# Editing an antibody against an ABM domain

An aspartate on a helix of the target offered a negative charge in the middle of the binding site, with greasy side chains close by. The target was an ABM domain-containing protein from the Terrabacteria group, and the binder was an antibody Fv.

Target sequence: MTDPVELPDDDLEIALLHLIFNAANASELTPVLAKYVVMTRNEEACRNVDLCVSFTDPNQFVIIEKWDSEDAARAHFDSPVMVEMAEACSGLLVGRPEIDLLQGLSAHDLN

Starting antibody: VH: QVQLVQSGAEVKKPGSSVKVSCKASGGNTISFVFHWVRQAPGQGLEWIGRISLYNGEANYNQKFKGRATITADKSTSTAYMELSSLRSEDTAVYYCARLRGPLSDDEDYWGQGTLVTVSS VL: QIQLTQSPSSLSASVGDRVTITCSASSSSDFFYWYQQKPGKAPKAWIYYIDELESGVPSRFSGSGSGTDYTLTISSLQPEDFATYYCQQSRSLGATFGGGTKVEIK

The predicted pose of the binder on its target:
């Protein structure tokens, strides 16, 4: 029996932000990003924020955020929390952070 | 495309107040942050403050704290800047703008400007 | 708080000249921008994040800088480049503009 698995779509409106930071000084960057994560979790429309470091590059940090909507995620780009974090990163990075805003197409661990 | 349309020119006497409006249209405006910037004749640009349409939070240049009040109406996507206790040096073109945030890819958008003339 | 010292305040140059405008900030920031403004018009965003050209900006324009010192360069000045150029630095939700550099074509 090889019928395709049907995915529920009840969370397809979720917006994700992926933020990628390449540290010039990982020890100084970590507390900046940790503060950002704690403050962002307090935002009403924020569903979750995870701070990650790459297993293969100890200077690459990734923040994965889930938001209730695209509008909420876009408003966050200009929020005081985002602006404060961006300013605190000055001198701590190699290059500009990479940012992807993503639409959740599948959320299937919700069943 | 997004457009910012401002209210018309005003002539005011010293000691009075002025309220300039700025309406955003032509796109998704719910997450807009409106900035107010002025330019006196023959001079440079001076930031007054900003307001988030999303949550109504306003932030001000310390120079204008106590004289400037920035508000917004989410239902009409309109921001307002009121400047009180006007003096002749407040004569300027007042712009509303969407300015690019530190990590945002959004382009700048500027209103056409509102000339406010303060004369006795 | 933030001060931006922009120089020169004005310059005259010929078509084809290389033009350099400098901006010194009282504190460093990566959030550094350039604007072009023509008489009677609102400013236009020109360069963002130190060296990224806005859409439609000709490739003869470039930005550079680090720390407190930033430049805008026009590699070969054209007649349509007549304008005033402003640097701008973002900090604490606000924006600070430099005094401007008026570029005149001889």
């Amino acid at each position: 029996m090889t019928d395709p698995v049907e995915l529920p779509d009840d969370d397809l409106e979720i917006a994700l932000l992926h933020l990628i930071f390449n540290a010039a000084n990982a020890s100084e960057l970590t507390p900046v990003l940790a503060k950002y994560v704690v403050m962002t979790r307090n935002e009403e429309a924020c569903r979750n924020v995870d701070l990650c470091v790459s297993f293969t590059d100890p200077n690459q940090f990734v923040i994965i955020e889930k938001w209730d909507s695209e509008d909420a995620a876009r408003a966050h780009f200009d929020s005081p929390v985002m602006v404060e974090m961006a300013e605190a990163c000055s001198g701590l990075l190699v290059g500009r952070p990479e940012i992807d805003l993503l639409q959740g197409l599948s959320a299937h661990d919700l069943n | 495309q997004v457009q910012l349309v401002q209210s018309g020119a005003e002539v005011k006497k010293p000691g009075s107040s002025v309220k300039v409006s700025c309406k955003a249209s032509g796109g998704n405006t719910i997450s807009f942050v409106f900035h107010w910037v002025r330019q006196a004749p023959g001079q440079g640009l001076e930031w007054i403050g900003r307001i988030s349409l999303y949550n109504g939070e306003a932030n001000y240049n310390q120079k204008f704290k106590g004289r400037a009040t920035i508000t917004a109406d989410k239902s009409t996507s309109t921001a307002y800047m009121e400047l009180s206790s006007l003096r002749s040096e407040d004569t300027a073109v007042y712009y509303c703008a969407r300015l690019r945030g530190p990590l945002s890819d959004d382009e700048d958008y500027w209103g056409q400007g509102t000339l406010v003339t303060v004369s006795s | 708080q933030i001060q931006l010292t922009q120089s020169p305040s004005s310059l005259s140059a010929s078509v084809g000249d290389r033009v350099t405008i400098t901006c010194s900030a009282s504190s460093s920031s990566d959030f550094f921008y350039w604007y072009q403004q023509k008489p009677g018009k609102a400013p236009k965003a020109w360069i963002y994040y130190i060296d990224e050209l806005e859409s439609g900006v000709p490739s003869r324009f470039s930005g550079s800088g680090s720390g407190t010192d930033y430049t805008l360069t026009i590699s070969s000045l054209q007649p349509e480049d007549f304008a005033t150029y402003y640097c701008q630095q973002s900090r604490s939700l606000g924006a600070t503009f430099g005094g401007g550099t008026k570029v005149e074509i001889k």

At the start, that aspartate, Asp78, met heavy-chain Arg50 and Arg98. A script then chose edits, and each variant was compared with the parent sequence, the best design up to that point. All structures and outcomes came from computational prediction, and none was measured. Numbering runs sequentially along each chain and follows no antibody scheme.

## 1. A serine in CDR-H1, a leucine in CDR-L3

The heavy-chain S31A/light-chain L93Y variant underperformed the parent sequence in predicted binding. Alanine kept serine's contacts with target Arg74 and Ala75 and added Asp71. Leucine had rested on target Pro80 and Val83, whereas tyrosine reached only Pro80. The ring may have been too bulky for this helical surface, though either edit could have been responsible.

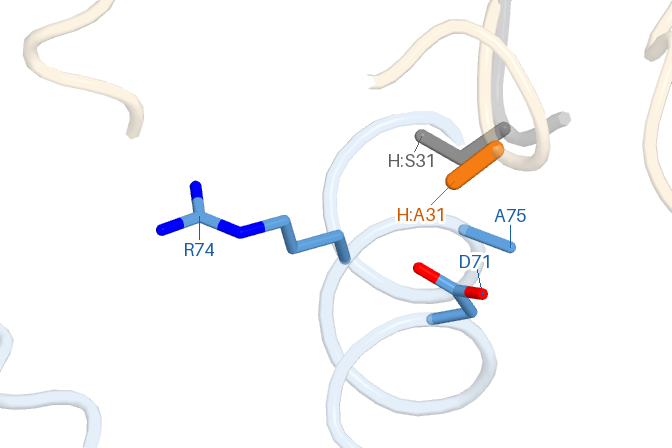
Heavy-chain S31A, with the old side chain gray, the new one orange, and target Asp71, Arg74 and Ala75 blue. Throughout, dashed lines are the polar contacts of just the one model drawn; the text follows the consensus of the predictions, so the two can differ.

## 2. The same serine, and a tyrosine in CDR-L2

Modelling suggested that heavy-chain S31L/light-chain Y49Q made the antibody less potent at binding. Glutamine added hydrogen bonds to target Arg96, which tyrosine had simply leaned against. Leucine, however, lost serine's hold on target Arg74 and Ala75, and heavy-chain Asn28 and Ile30 let go of target Asp71. New contacts nearby apparently did not compensate.

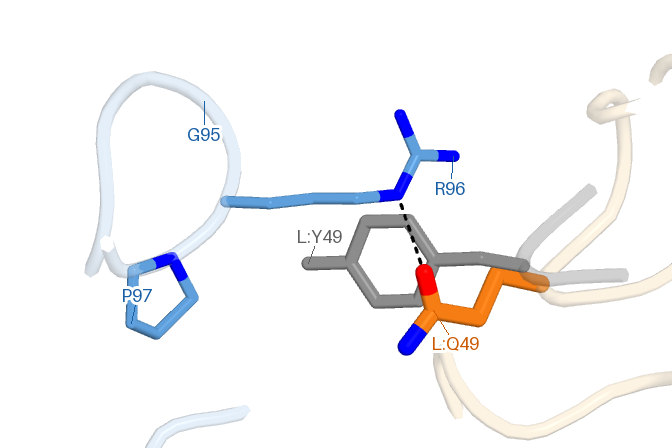
Light-chain Y49Q beside target Gly95, Arg96 and Pro97.

## 3. The nonpolar middle of CDR-H3

Heavy-chain P102L/L103F left the antibody about as good a predicted binder as before. Leucine took over proline's contacts with target Val83 and Ala86. Phenylalanine kept target Ala86, Pro97 and Ile99 while trading Met82 for Met85. Together the larger side chains seemed tolerated, but variants that only tied were not carried forward.

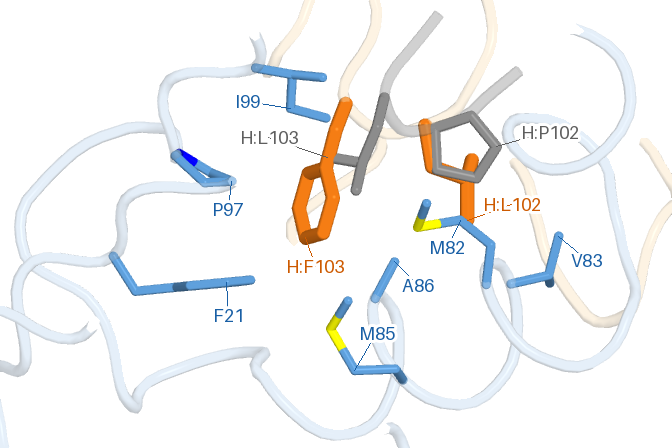
Heavy-chain P102L/L103F among target Met82, Val83, Met85, Ala86, Pro97 and Ile99.

## 4. An acid in CDR-L2, an amide in CDR-L3

Computed affinity after light-chain Y49D/S92N stood roughly level with that of the parent sequence. Aspartate added a salt bridge to the existing contact with target Arg96, while heavy-chain Asn28 lost its hydrogen bond to target Asp71. Position 92 still bonded to target Glu87 through its backbone, which needs no particular side chain.

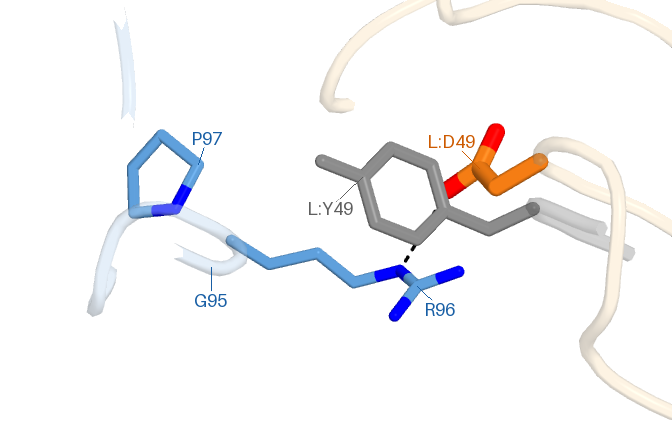
Light-chain Y49D beside target Gly95, Arg96 and Pro97.

## 5. Charged residues in CDR-H3 and CDR-L3

For heavy-chain E107D/light-chain R91Y, the predicted verdict was an essentially equivalent binder. Neither acid at position 107 engaged the target consistently, and tyrosine only grazed target Glu87, as arginine had. Both edits probably lay too far toward the edge to matter.

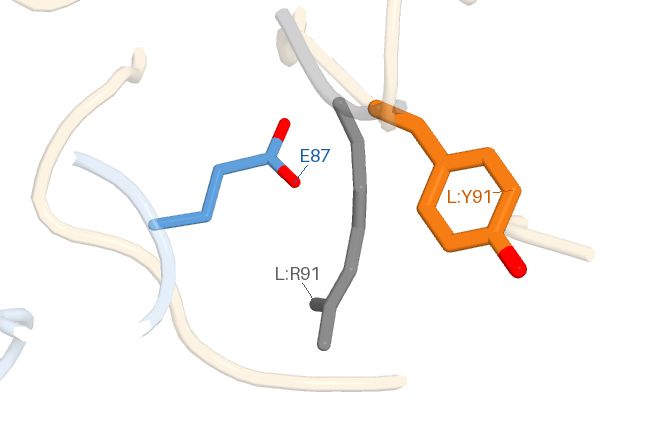
Light-chain R91Y near target Glu87.

## 6. Lysine in CDR-H1, tryptophan in CDR-L3

I'd call heavy-chain N28K/light-chain L93W a loser for predicted binding. Lysine exchanged asparagine's hydrogen bond to target Asp71 for a salt bridge with Glu70. Tryptophan kept target Pro80 but lost Val83, and heavy-chain Leu103 slipped off target Ala86. This again cast suspicion on a large ring at position 93, without isolating it.

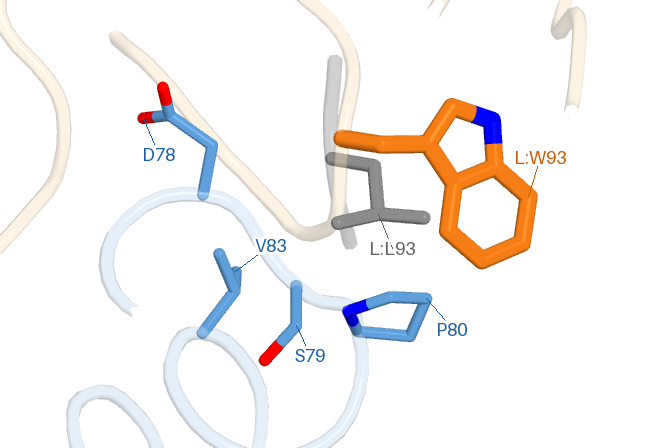
Light-chain L93W near target Asp78, Ser79, Pro80 and Val83.

## 7. Smaller side chains in CDR-L3

The light-chain S90A/L93V variant's modelled binding roughly paralleled that of the parent sequence. Position 90 only brushed target Glu87, before and after. Valine held target Pro80 and lost Val83, just as the aromatic residues had, so that missing contact alone was unlikely to explain the earlier declines.

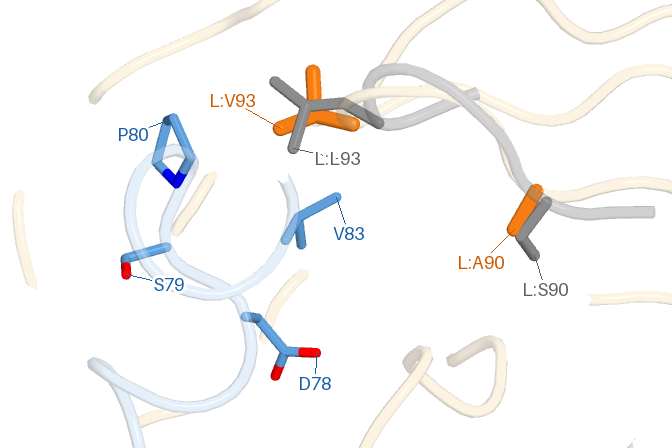
Light-chain S90A/L93V with target Asp78, Ser79, Pro80 and Val83.

## 8. Arginine and valine in CDR-H3

Heavy-chain G101R/L103V was predicted to leave the antibody about equally potent at binding. Where glycine had hardly reached the target, arginine lay against target Phe77 and formed a salt bridge with Asp78. The shorter valine retained target Met82 and Ile99 but gave up Ala86 and Pro97. Gain and loss may have cancelled.

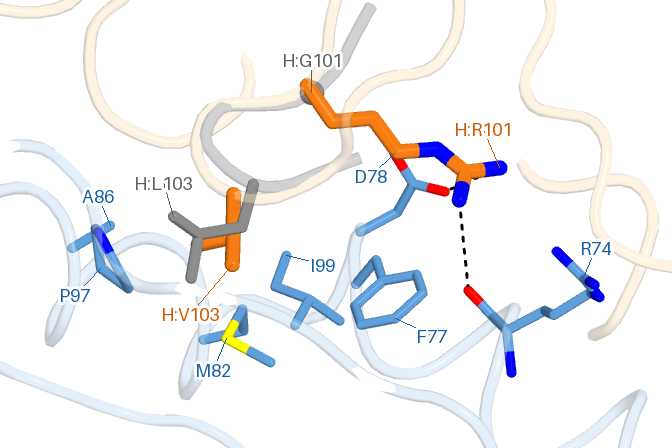
Heavy-chain G101R/L103V with target Phe77, Asp78, Met82, Ala86, Pro97 and Ile99.

## 9. Changing charge in CDR-L1 and CDR-L3

Light-chain D30Y/L93R left the antibody a far weaker predicted binder. Aspartate had skimmed target Ser90 and Gly91, and leucine had covered Pro80 and Val83. The variant could not be placed reliably on the target, so there were no new contacts to interpret. A charge against that nonpolar patch was one possible cause.

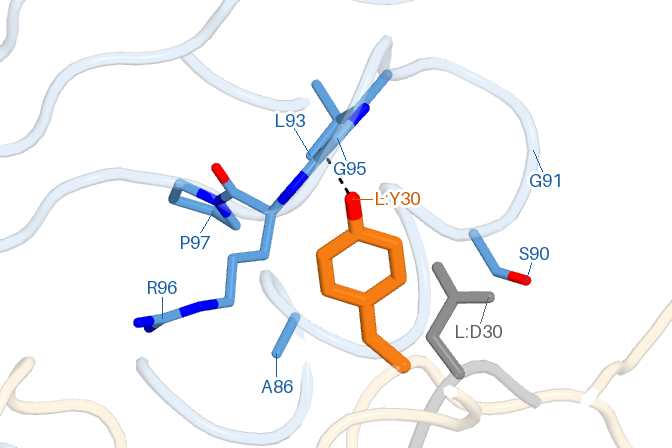
Light-chain D30Y with target Ala86, Ser90, Gly91 and Arg96.

## 10. Tyrosines in CDR-H3 and CDR-L1

Expected affinity after heavy-chain P102Y/light-chain S29Y fell below that of the parent sequence. Position 102 left target Val83 and Ala86 for Phe77, and neighbouring heavy-chain Leu103 also lost Ala86. Light-chain Tyr29 reached target Glu87, where serine had only brushed Ser90. The ring may have unsettled CDR-H3, though the contacts did not single out either edit.

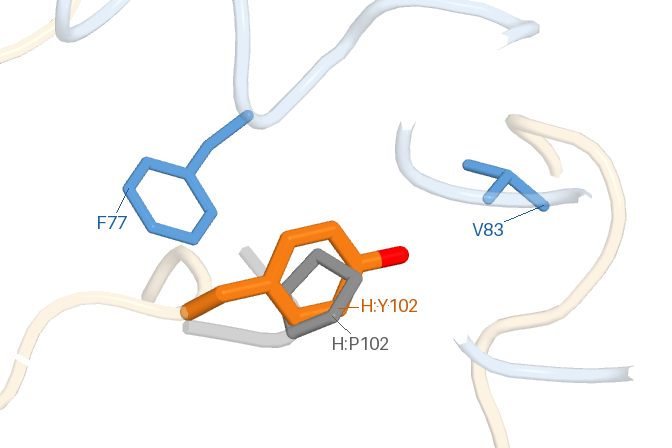
Heavy-chain P102Y near target Phe77 and Val83, with the old binder laid onto the new pose.

## 11. Histidine and methionine in CDR-H3

The computed verdict on heavy-chain R98H/P102M was a roughly equivalent binder. Histidine gave up arginine's salt bridge with target Asp78. Methionine swapped target Val83 and Ala86 for Phe77 and Ile99, suitable partners for a flexible, greasy side chain. In this combination, neither the bridge nor the proline appeared essential.

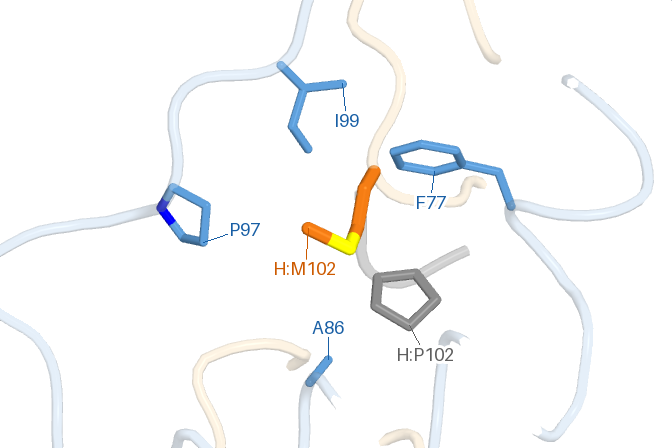
Heavy-chain P102M near target Phe77, Ala86, Pro97 and Ile99, with the old binder laid onto the new pose.

## 12. The tyrosines of CDR-H2 and CDR-L2

I'd rate heavy-chain Y54R/light-chain Y49E a loser by a wide margin in predicted binding. The heavy-chain ring had lain on target Ala72 and Ala75, and the light-chain ring on Arg96. No dependable arrangement of the complex emerged afterward. Since an acid at position 49 had been tolerated in variant 4, replacing heavy-chain Tyr54 seemed the likelier cause.

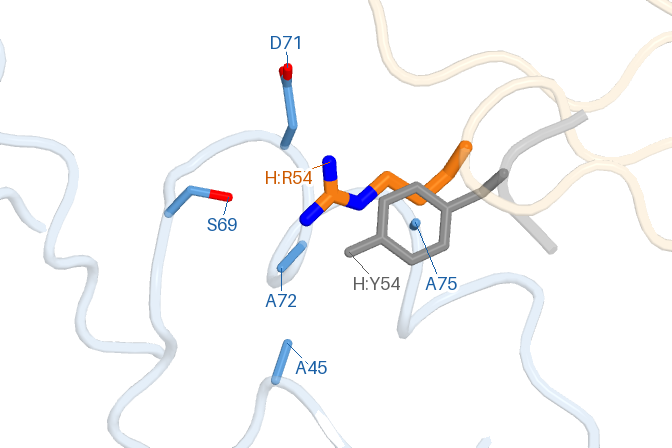
Heavy-chain Y54R with target Asp71, Ala72 and Ala75.

## 13. The phenylalanines of CDR-H1 and CDR-L1

The heavy-chain F32L/light-chain F31Y variant outperformed the parent sequence in predicted binding. Tyrosine preserved the ring's packing against target Ala86 and Glu87 and added a hydrogen bond to the Ala86 backbone. Heavy-chain position 32 made no lasting contact either way, but its neighbour Ser31 gained a bond to the backbone of target Asp71.

Adding a hydroxyl to an already seated ring was a plausible explanation, though the edits were not separated. Both entered the parent sequence.

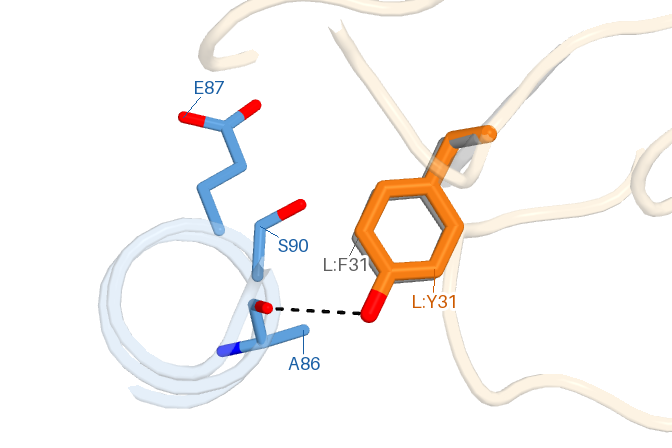
Light-chain F31Y beside target Ala86, Glu87 and Ser90.

## 14. A charge reversal in CDR-H2, threonine in CDR-L1

Heavy-chain R50E/light-chain S29T was predicted to render the antibody less potent at binding than the new parent sequence. Arginine had bonded to the backbone of target Asp78, whereas glutamate, a poor partner for that acidic spot, merely grazed Pro80. Threonine gained a bond to target Glu87, but light-chain Tyr31 lost its new hydrogen bond and light-chain Leu93 left target Pro80 and Val83.

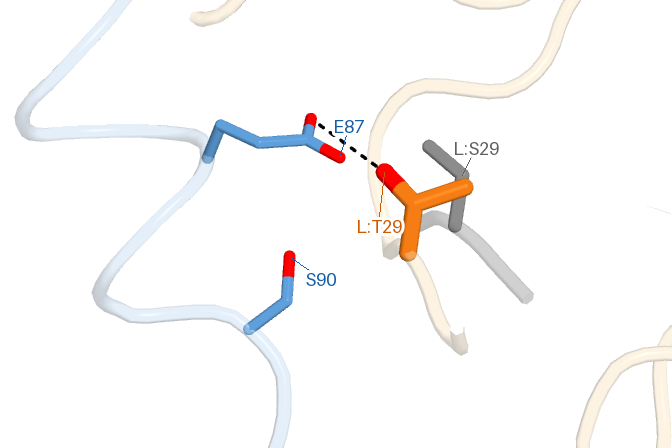
Light-chain S29T near target Glu87 and Ser90.

## 15. Tryptophans in CDR-H3 and CDR-L2

Heavy-chain D106W/light-chain Y49W left an about equally good binder in the model. Trp106 reached target Phe77 and Asp78, where aspartate had had no regular partner, and Trp49 lay against target Arg96 as tyrosine had. The contacts did not explain why the added packing brought no benefit.

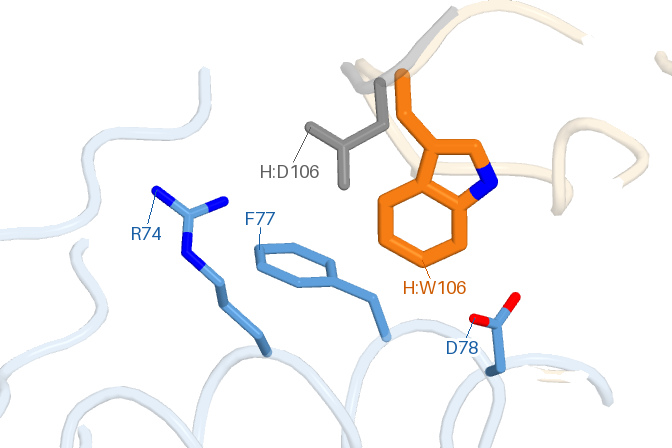
Heavy-chain D106W near target Arg74, Phe77 and Asp78.

## 16. Phenylalanine and proline in CDR-H3

Predicted affinity after heavy-chain L103F/E107P stood above that of the parent sequence, and both edits were kept. Phenylalanine retained target Ala86, Pro97 and Ile99, lost Met82, and added Phe21, Met85 and Cys89, occupying a greasy pocket between helix and strands. Position 107 still had no stable contact. The antibody also shifted, and CDR-H1 released target Asp71 to hydrogen-bond with Arg74.

L103F had only tied in variant 3, in different company. Its value may therefore have depended on proline shaping the loop, on keeping heavy-chain Pro102, or on the edits from variant 13.

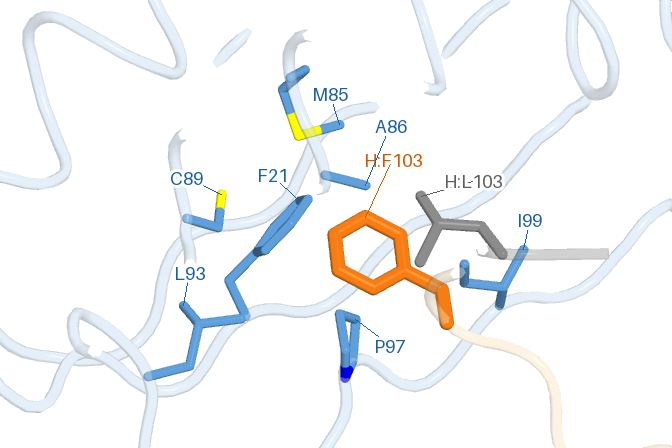
Heavy-chain L103F among target Phe21, Met85, Ala86, Cys89, Pro97 and Ile99.

## What this target wants

Variant 16 was the best design overall, predicted to bind far better than the start. It carried heavy-chain F32L/L103F/E107P and light-chain F31Y.

Final antibody: VH: QVQLVQSGAEVKKPGSSVKVSCKASGGNTISLVFHWVRQAPGQGLEWIGRISLYNGEANYNQKFKGRATITADKSTSTAYMELSSLRSEDTAVYYCARLRGPFSDDPDYWGQGTLVTVSS VL: QIQLTQSPSSLSASVGDRVTITCSASSSSDYFYWYQQKPGKAPKAWIYYIDELESGVPSRFSGSGSGTDYTLTISSLQPEDFATYYCQQSRSLGATFGGGTKVEIK

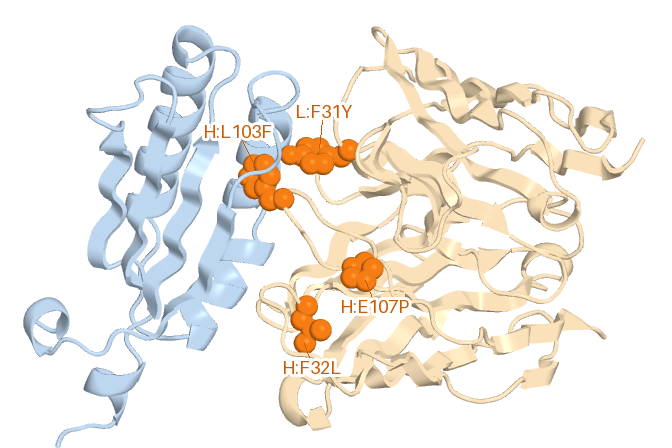
The final complex, with the target pale blue, the binder pale orange, and side chains that differ from the start as orange spheres.

The predictions favored a nonpolar core: phenylalanine at heavy-chain 103 in the pocket by target Phe21, accompanied by prolines at heavy-chain 102 and 107. On the light chain, they favored tyrosine at 31, packing and hydrogen-bonding at target Ala86, and a modest aliphatic residue at 93 over target Pro80.

Polar contacts surrounded that core. In the final model, heavy-chain Ser31, Ser52 and the Leu32 backbone bonded to target Asp78, while heavy-chain residues 28 to 30 and Tyr54 held target Arg74. Heavy-chain Ile30 also covered target Phe77, Ile99 and Leu101. Salt bridges joined heavy-chain Lys74 to target Asp71 and heavy-chain Asp105 to target Arg96.

Because edits came in pairs, the cautions remain inferences. The predictions disfavored variants with a large ring or arginine at light-chain 93, or with heavy-chain leucine at 31, glutamate at 50, arginine at 54 or tyrosine at 102. An extra salt bridge or ring was no guarantee of progress, and the favored designs built on nonpolar contacts that were already in place.